Student: The target is an HTH LytTR-type domain-containing protein from Cytophagales. The site mixes greasy side chains with lysines and a strand of exposed backbone. How can a minibinder cover the nonpolar parts while satisfying the polar ones?

The target sequence is: MPAPPHDQHLFVKVNKKMVRVNFEELLFIEAMSDYSVLVLDKQKLIVYSTLKSLEERLPESFSARVHRSYIVNTRRIDVVEDHMLAFSKHEVPVSKSYQEGFYRRLRGI

The starting binder is: MSKKEELLKKIDKVKNKDDFISVMQEFAIENVGPYFFINDPKEDKELKPTDEVKKLLKKEIRKAFKKYKNLDDIATDLMVALAKILKKYPKQ

Tutor: All the structures and outcomes here are computed, not measured. Initially, a binder loop pairs with the backbone of target Lys44 and Ile46, while helix 4 covers target Met32, Tyr35 and Ile46. Each candidate is compared with the template, the best design so far.

Student: If we make M79V+K87I in helix 4, do we lose affinity?

Tutor: Yes, predicted affinity falls. Binder Met79 packs against target Ile46, and binder Lys87 against target Tyr48. The shorter, branched replacements may not reach those partners, but no reliable pose emerges, and their effects can't be separated.

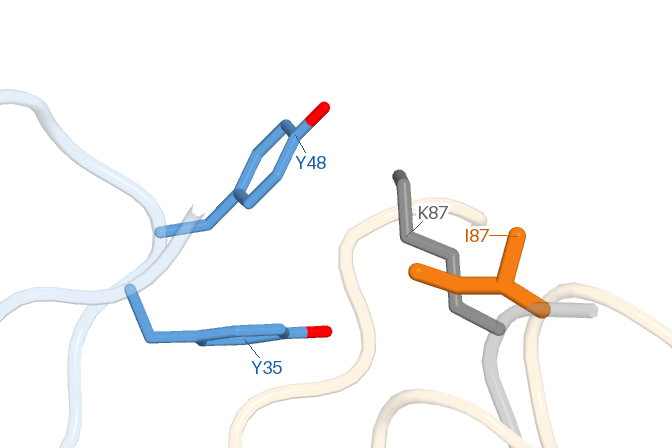
K87I near target Tyr35 and Tyr48, with the old side chain gray, the new one orange and target residues blue. Only one of the repeated predictions is pictured each time, with dashes for its possible hydrogen bonds; the text goes by what most predictions agree on, which may be fewer bonds.

Student: What does V80M do to the interaction?

Tutor: It loosens it in the prediction. Binder Val80, also in helix 4, rests on target Met32 and Ile46. Methionine leaves the placement uncertain, perhaps because it is too long for that space.

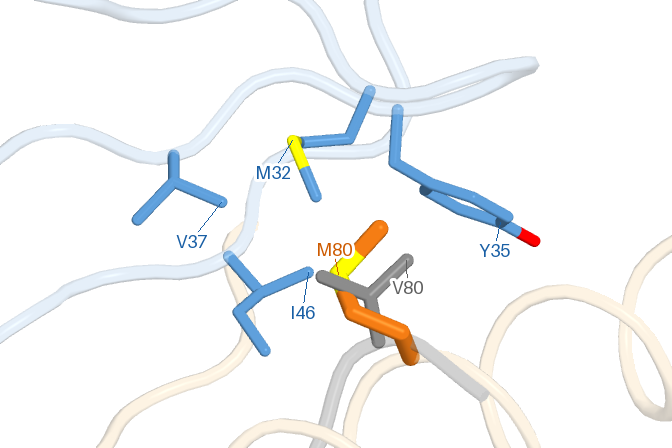
V80M with target Met32, Tyr35, Val37 and Ile46.

Student: Does Y35Q improve affinity?

Tutor: No, predicted affinity is about steady, and the template stays. The binder's loop residue Tyr35 packs against and hydrogen-bonds to target Lys44, whereas glutamine only grazes target Gln43 and Lys44. The ring seems dispensable.

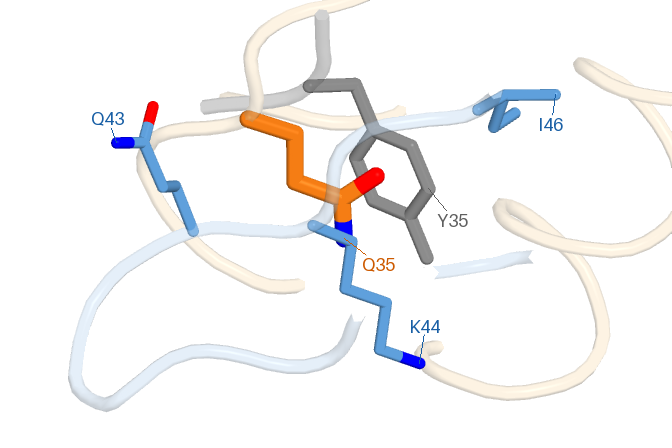
Y35Q with target Gln43, Lys44 and Ile46.

Student: Do we lose affinity with K4E+Y35D?

Tutor: No, we gain a great deal in the prediction, and this becomes the template. Binder position 4, in helix 1, has no lasting contact either way. Binder Asp35 gives up the tyrosine's hold on target Lys44 and just brushes target Lys42.

The pose moves: binder Phe36 packs on target Lys42, and binder Phe37 pairs its backbone with target Lys42 and Lys44, while helix 4 loses contacts with target Tyr35 and Tyr48. The new pairing may help, as may extra negative charge facing a lysine-rich site, but neither substitution can be credited alone.

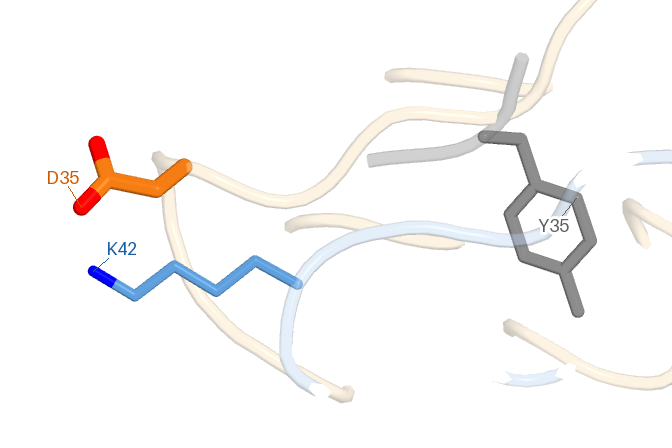
Y35D near target Lys42, with the old binder overlaid on the new pose.

Student: What does N39Q+K84M do to the interaction?

Tutor: It is predicted to loosen it. Binder Asn39, in the loop, packs on target Val14, Leu45 and Ile46 and hydrogen-bonds to the Ile46 backbone. Glutamine loses Ile46 and makes a backbone bond with target Lys44 instead. In helix 4, binder Met84 keeps the lysine's contact with target Ser33 and adds target Tyr35, but binder Pro41 comes off target Tyr35 and Ile46. The loop's rearrangement may be the cost.

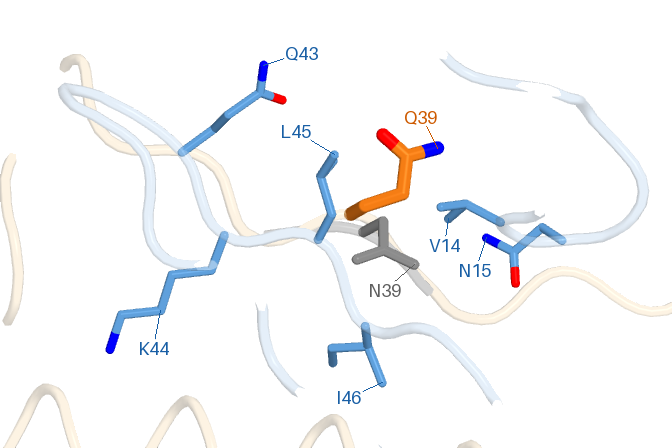
N39Q with target Val14, Lys44, Leu45 and Ile46.

Student: Does D77E improve affinity?

Tutor: No, predicted affinity drops sharply. Binder Asp77, in helix 4, scarcely reaches target Met32, and glutamate yields no dependable pose. So faint a contact doesn't explain the loss.

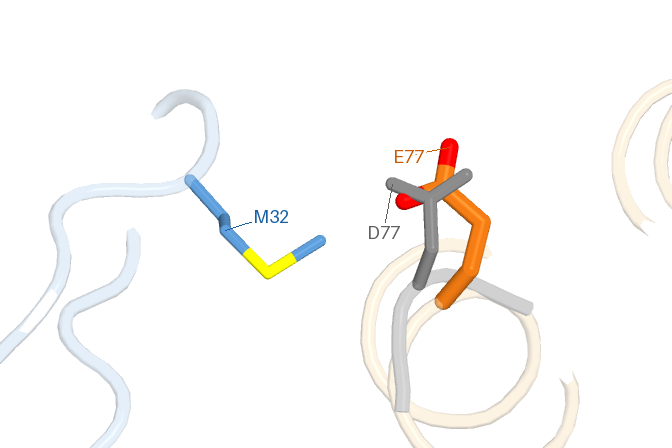
D77E beside target Met32.

Student: If we make P41I+D72N, do we lose affinity?

Tutor: Yes, predicted affinity falls steeply, with no trustworthy pose. Binder Pro41 packs on target Tyr35 and Ile46, and binder Asp72, in helix 4, forms a salt bridge with target Lys44. The candidate removes both a ring that constrains the loop and a complementary charge; either could matter.

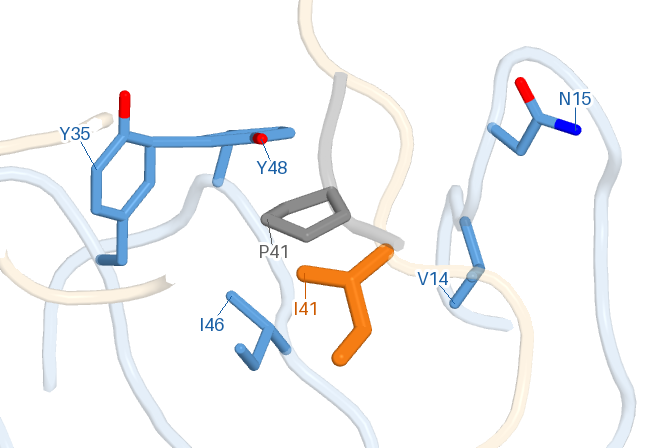
P41I with target Asn15, Tyr35, Ile46 and Tyr48.

Student: Tell me what N70L does to the interaction.

Tutor: It loosens it greatly in the model. At this binder loop position, both side chains only skim target Lys89. Elsewhere, binder Phe36 leaves target Lys42 and Gln43, and binder Asn39 stops packing on target Ile46. The effect looks indirect, possibly through the binder's own shape.

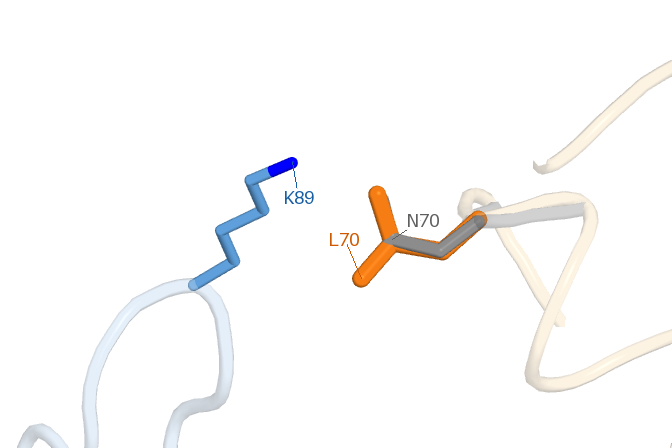
N70L beside target Lys89.

Student: Does N39Q alone improve affinity?

Tutor: No, predicted affinity drops a long way, and no convincing pose remains. Asparagine's amide seems well placed to bond with the backbone of target Ile46 while nestling against target Val14 and Leu45. Glutamine carries the same group one carbon farther out, which may spoil that fit.

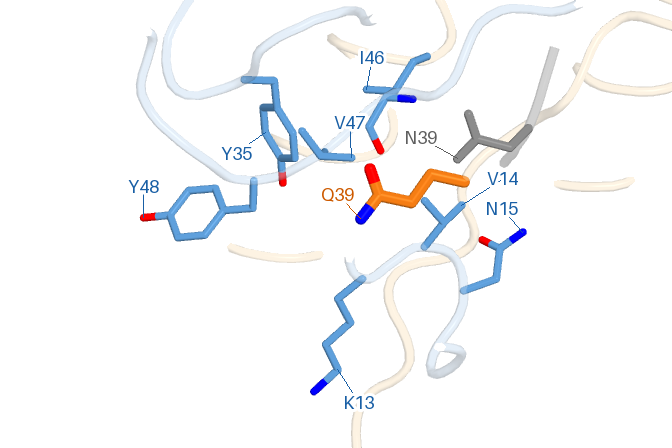
N39Q with target Val14, Asn15, Ile46 and Val47.

Student: Does K42I cost us affinity?

Tutor: No, we gain it in the prediction, and K42I joins the template. The binder's loop residue Lys42 hardly meets target Asn15 and Tyr35; with isoleucine, the backbone here hydrogen-bonds to target Asn15. The branched side chain may favor a suitable loop shape, and shedding a positive charge near target Lys16 could help.

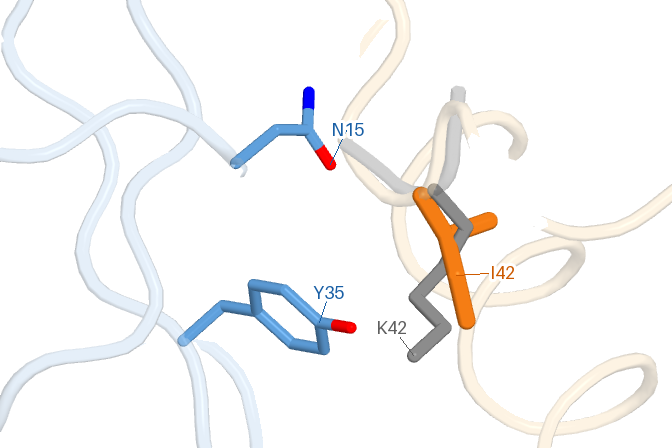
K42I with target Asn15 and Tyr35.

Student: What does N31S+P41M do to the interaction?

Tutor: It is predicted to loosen it greatly. In helix 2, binder Ser31 loses the asparagine's faint touch on target Lys89. Binder Met41 abandons the proline's packing on target Tyr35 and Ile46 and merely grazes target Asn15. Binder Asp40 gains a salt bridge with target Lys17, but binder Phe36 and Phe37 lose their hold on target Lys42. I suspect a more flexible loop, though the substitutions aren't separated.

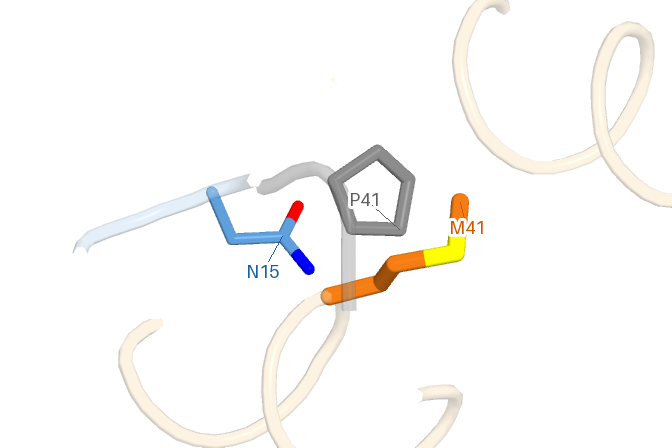
P41M near target Asn15, with the old binder overlaid on the new pose.

Student: Does P49L+K84M improve affinity?

Tutor: Yes, predicted affinity improves, and both enter the template. Binder position 49, in a loop, has no stable contact before or after. Binder Lys84 packs only on target Ser33, while methionine also covers target Asp34 and Tyr35, plausibly a good use of a flexible nonpolar chain. Binder Ile38 gains target Lys44, although binder Ile42 and Glu43 lose their backbone bonds to target Asn15. K84M offers the more visible explanation, but P49L may contribute.

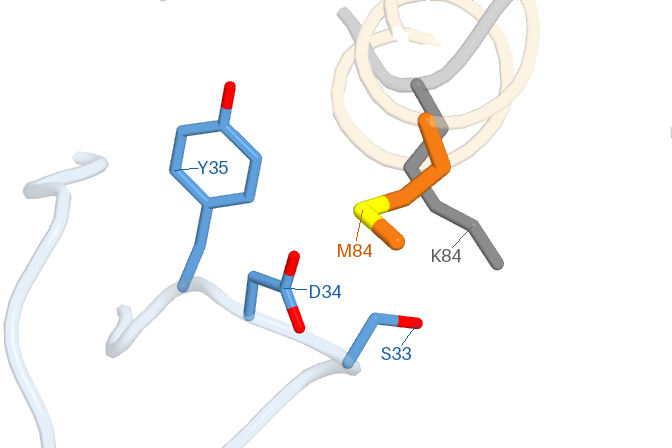
K84M with target Ser33, Asp34 and Tyr35.

Student: If we make P41L, do we lose affinity?

Tutor: Yes, predicted affinity falls. Leucine still packs on target Tyr35 and Ile46, but binder Ile38 loses target Lys44, amid small gains elsewhere. Proline probably supplies loop geometry as well as nonpolar surface.

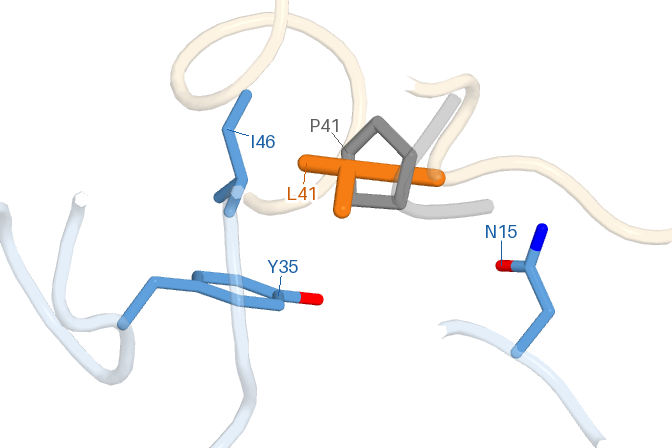
P41L with target Asn15, Tyr35 and Ile46.

Student: What does P34L+K55E do to the interaction?

Tutor: It loosens it severely in the model. Binder Pro34, in the loop, has no persistent contact in this template, while leucine packs on target Lys42 and Lys44. Binder position 55, in helix 3, stays out of contact. The pose shifts, and binder Phe37 trades its backbone pairing with target Lys42 for target Ile46. That altered alignment may be less favorable.

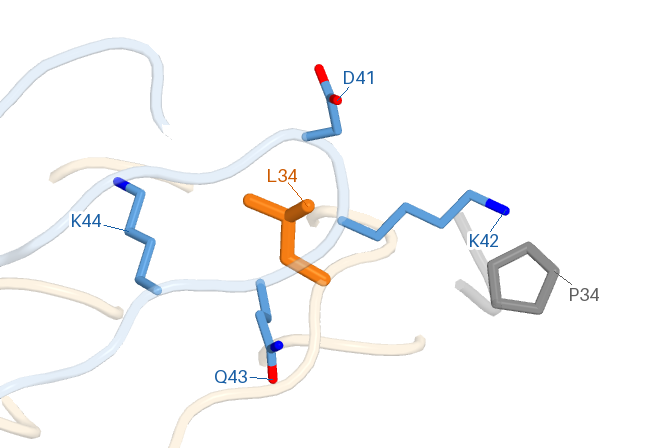
P34L near target Lys42 and Lys44, with the old binder overlaid on the new pose.

Student: Does P41L+D77E improve affinity?

Tutor: No, predicted affinity drops. Binder Leu41 retains the proline's partners and binder Ile38 again loses target Lys44. Binder Glu77 packs on target Met32, which aspartate only skims, without rescuing the candidate. This resembles P41L alone, so the earlier heavy penalty for D77E may depend on context.

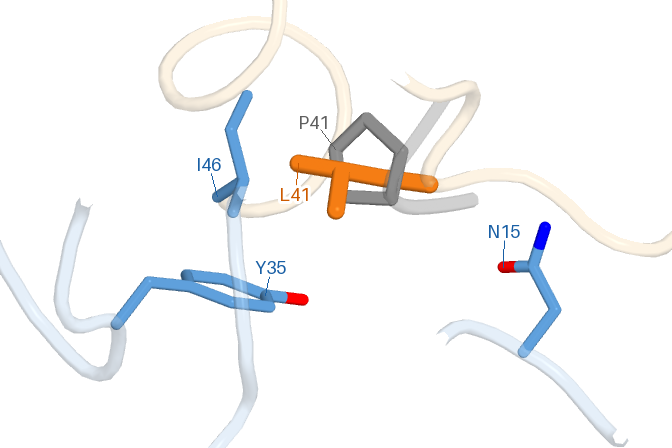
P41L with target Asn15, Tyr35 and Ile46.

Student: Do we lose affinity with P34L alone?

Tutor: Yes, predicted affinity falls sharply, so K55E isn't needed for such a loss. Leucine again adds packing on target Lys42 and Lys44, which doesn't explain the result. Proline restricts the backbone, and may hold the following binder residues ready to pair.

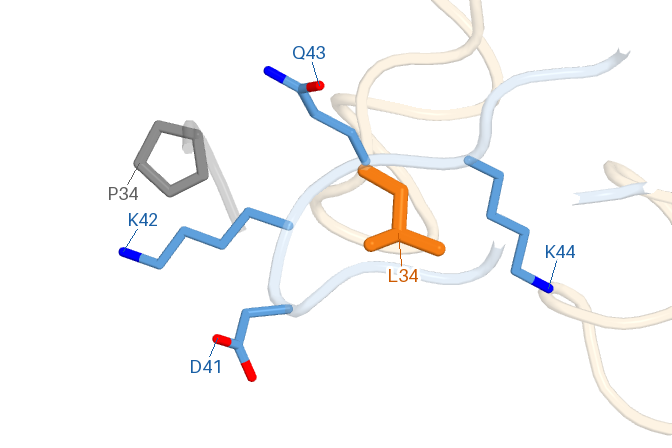
P34L near target Lys42 and Lys44, with the old binder overlaid on the new pose.

Student: Tell me what V32D+M79F does to the interaction.

Tutor: It loosens it, according to the prediction. In helix 2, binder Asp32 turns the valine's slight touch on target Lys89 into a salt bridge. But binder Phe79 hardly reaches target Ile46, where methionine packs. A rigid ring may fit poorly, or the exposed salt bridge may not repay the loss of valine; the pair can't tell us which.

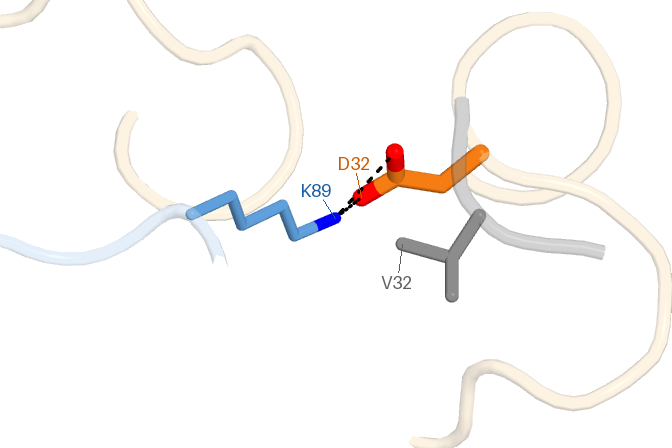
V32D beside target Lys89.

Student: Does D19E+P34L improve affinity?

Tutor: No, predicted affinity drops steeply. Binder position 19, in helix 2, makes no lasting contact with either acid. Binder Leu34 again reaches target Lys42 and Lys44, but the pose moves, with binder Phe36 leaving target Lys42 and Gln43 and binder Phe37 unpairing from that lysine. P34L alone suffices for a loss of this kind.

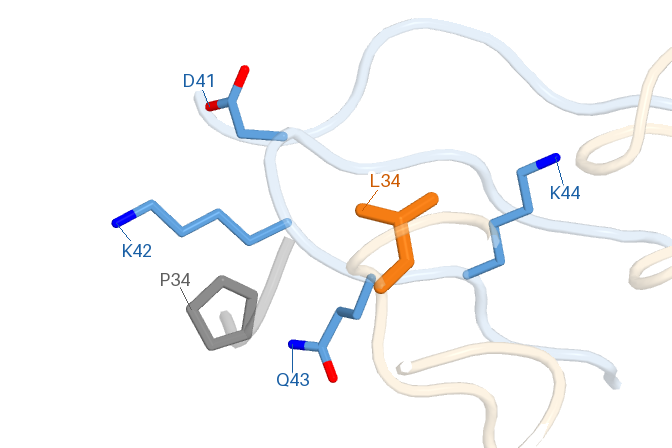
P34L near target Lys42 and Lys44, with the old binder overlaid on the new pose.

Student: If we make P34L+P41L, do we lose affinity?

Tutor: Yes, predicted affinity falls a long way. The pose changes: binder Leu34 only brushes target Ile46, and binder Leu41 exchanges the proline's packing for glancing contact with target Asn15 and Tyr35. Binder Phe36 moves from target Lys42, Gln43 and Lys44 to target Val14 and Lys17. Without either proline, the loop seems to lose its alignment.

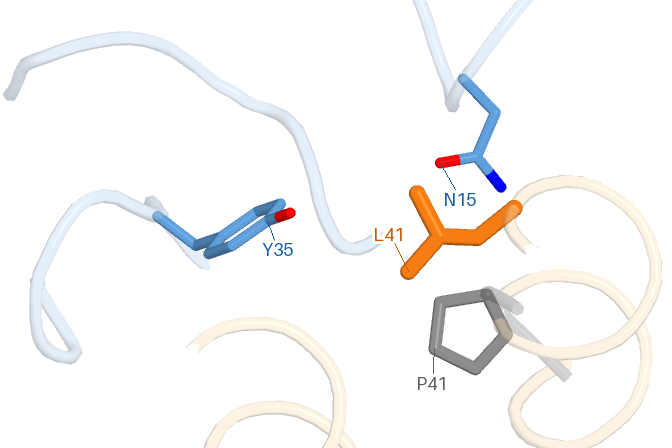
P41L near target Asn15 and Tyr35, with the old binder overlaid on the new pose.

Student: Which design is best overall?

Tutor: The template carrying K4E+Y35D+K42I+P49L+K84M. It is predicted to bind far better than the start, with a confidently modelled interface.

Its sequence is: MSKEEELLKKIDKVKNKDDFISVMQEFAIENVGPDFFINDPIEDKELKLTDEVKKLLKKEIRKAFKKYKNLDDIATDLMVALAMILKKYPKQ

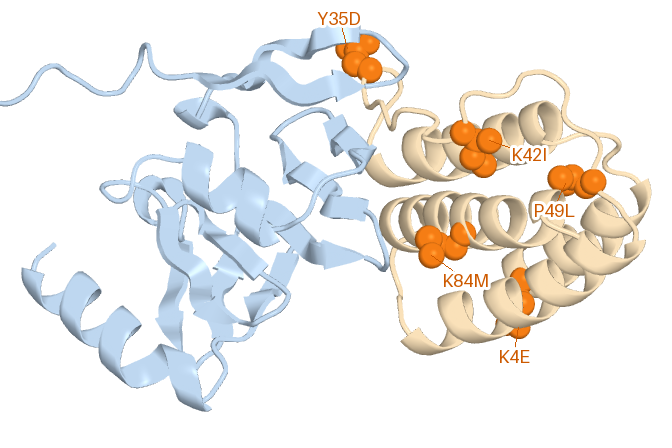
The final complex, with the target pale blue, the binder pale orange and the side chains that differ from the start as orange spheres.

Student: So what does this target want from a binder?

Tutor: The predictions favor a well-shaped loop along the target's strand. Binder Phe37 pairs its backbone with target Lys42 and Lys44, flanked by nonpolar packing from Phe36 and Ile38, and the short amide of binder Asn39 meets the backbone of target Ile46. Prolines are favored at binder positions 34 and 41, and isoleucine over lysine at 42.

On helix 4, they favor a close fit over target Met32, Val37, Ile46 and Tyr35, supplied by binder Thr76, Met79, Val80, Ala83 and Met84. Charges complement this patch: binder Asp72 and Asp73 meet target Lys44, Asp72 also reaches target Lys89, and binder Lys87 meets target Asp34 and Tyr48. Several of these roles rest on modelled contacts alone.

The predictions discourage replacing either of those prolines, lengthening binder Asn39, Asp77 or Val80, and putting leucine at binder position 70. They also give little reason to chase an extra contact that unsettles the loop's alignment with the target.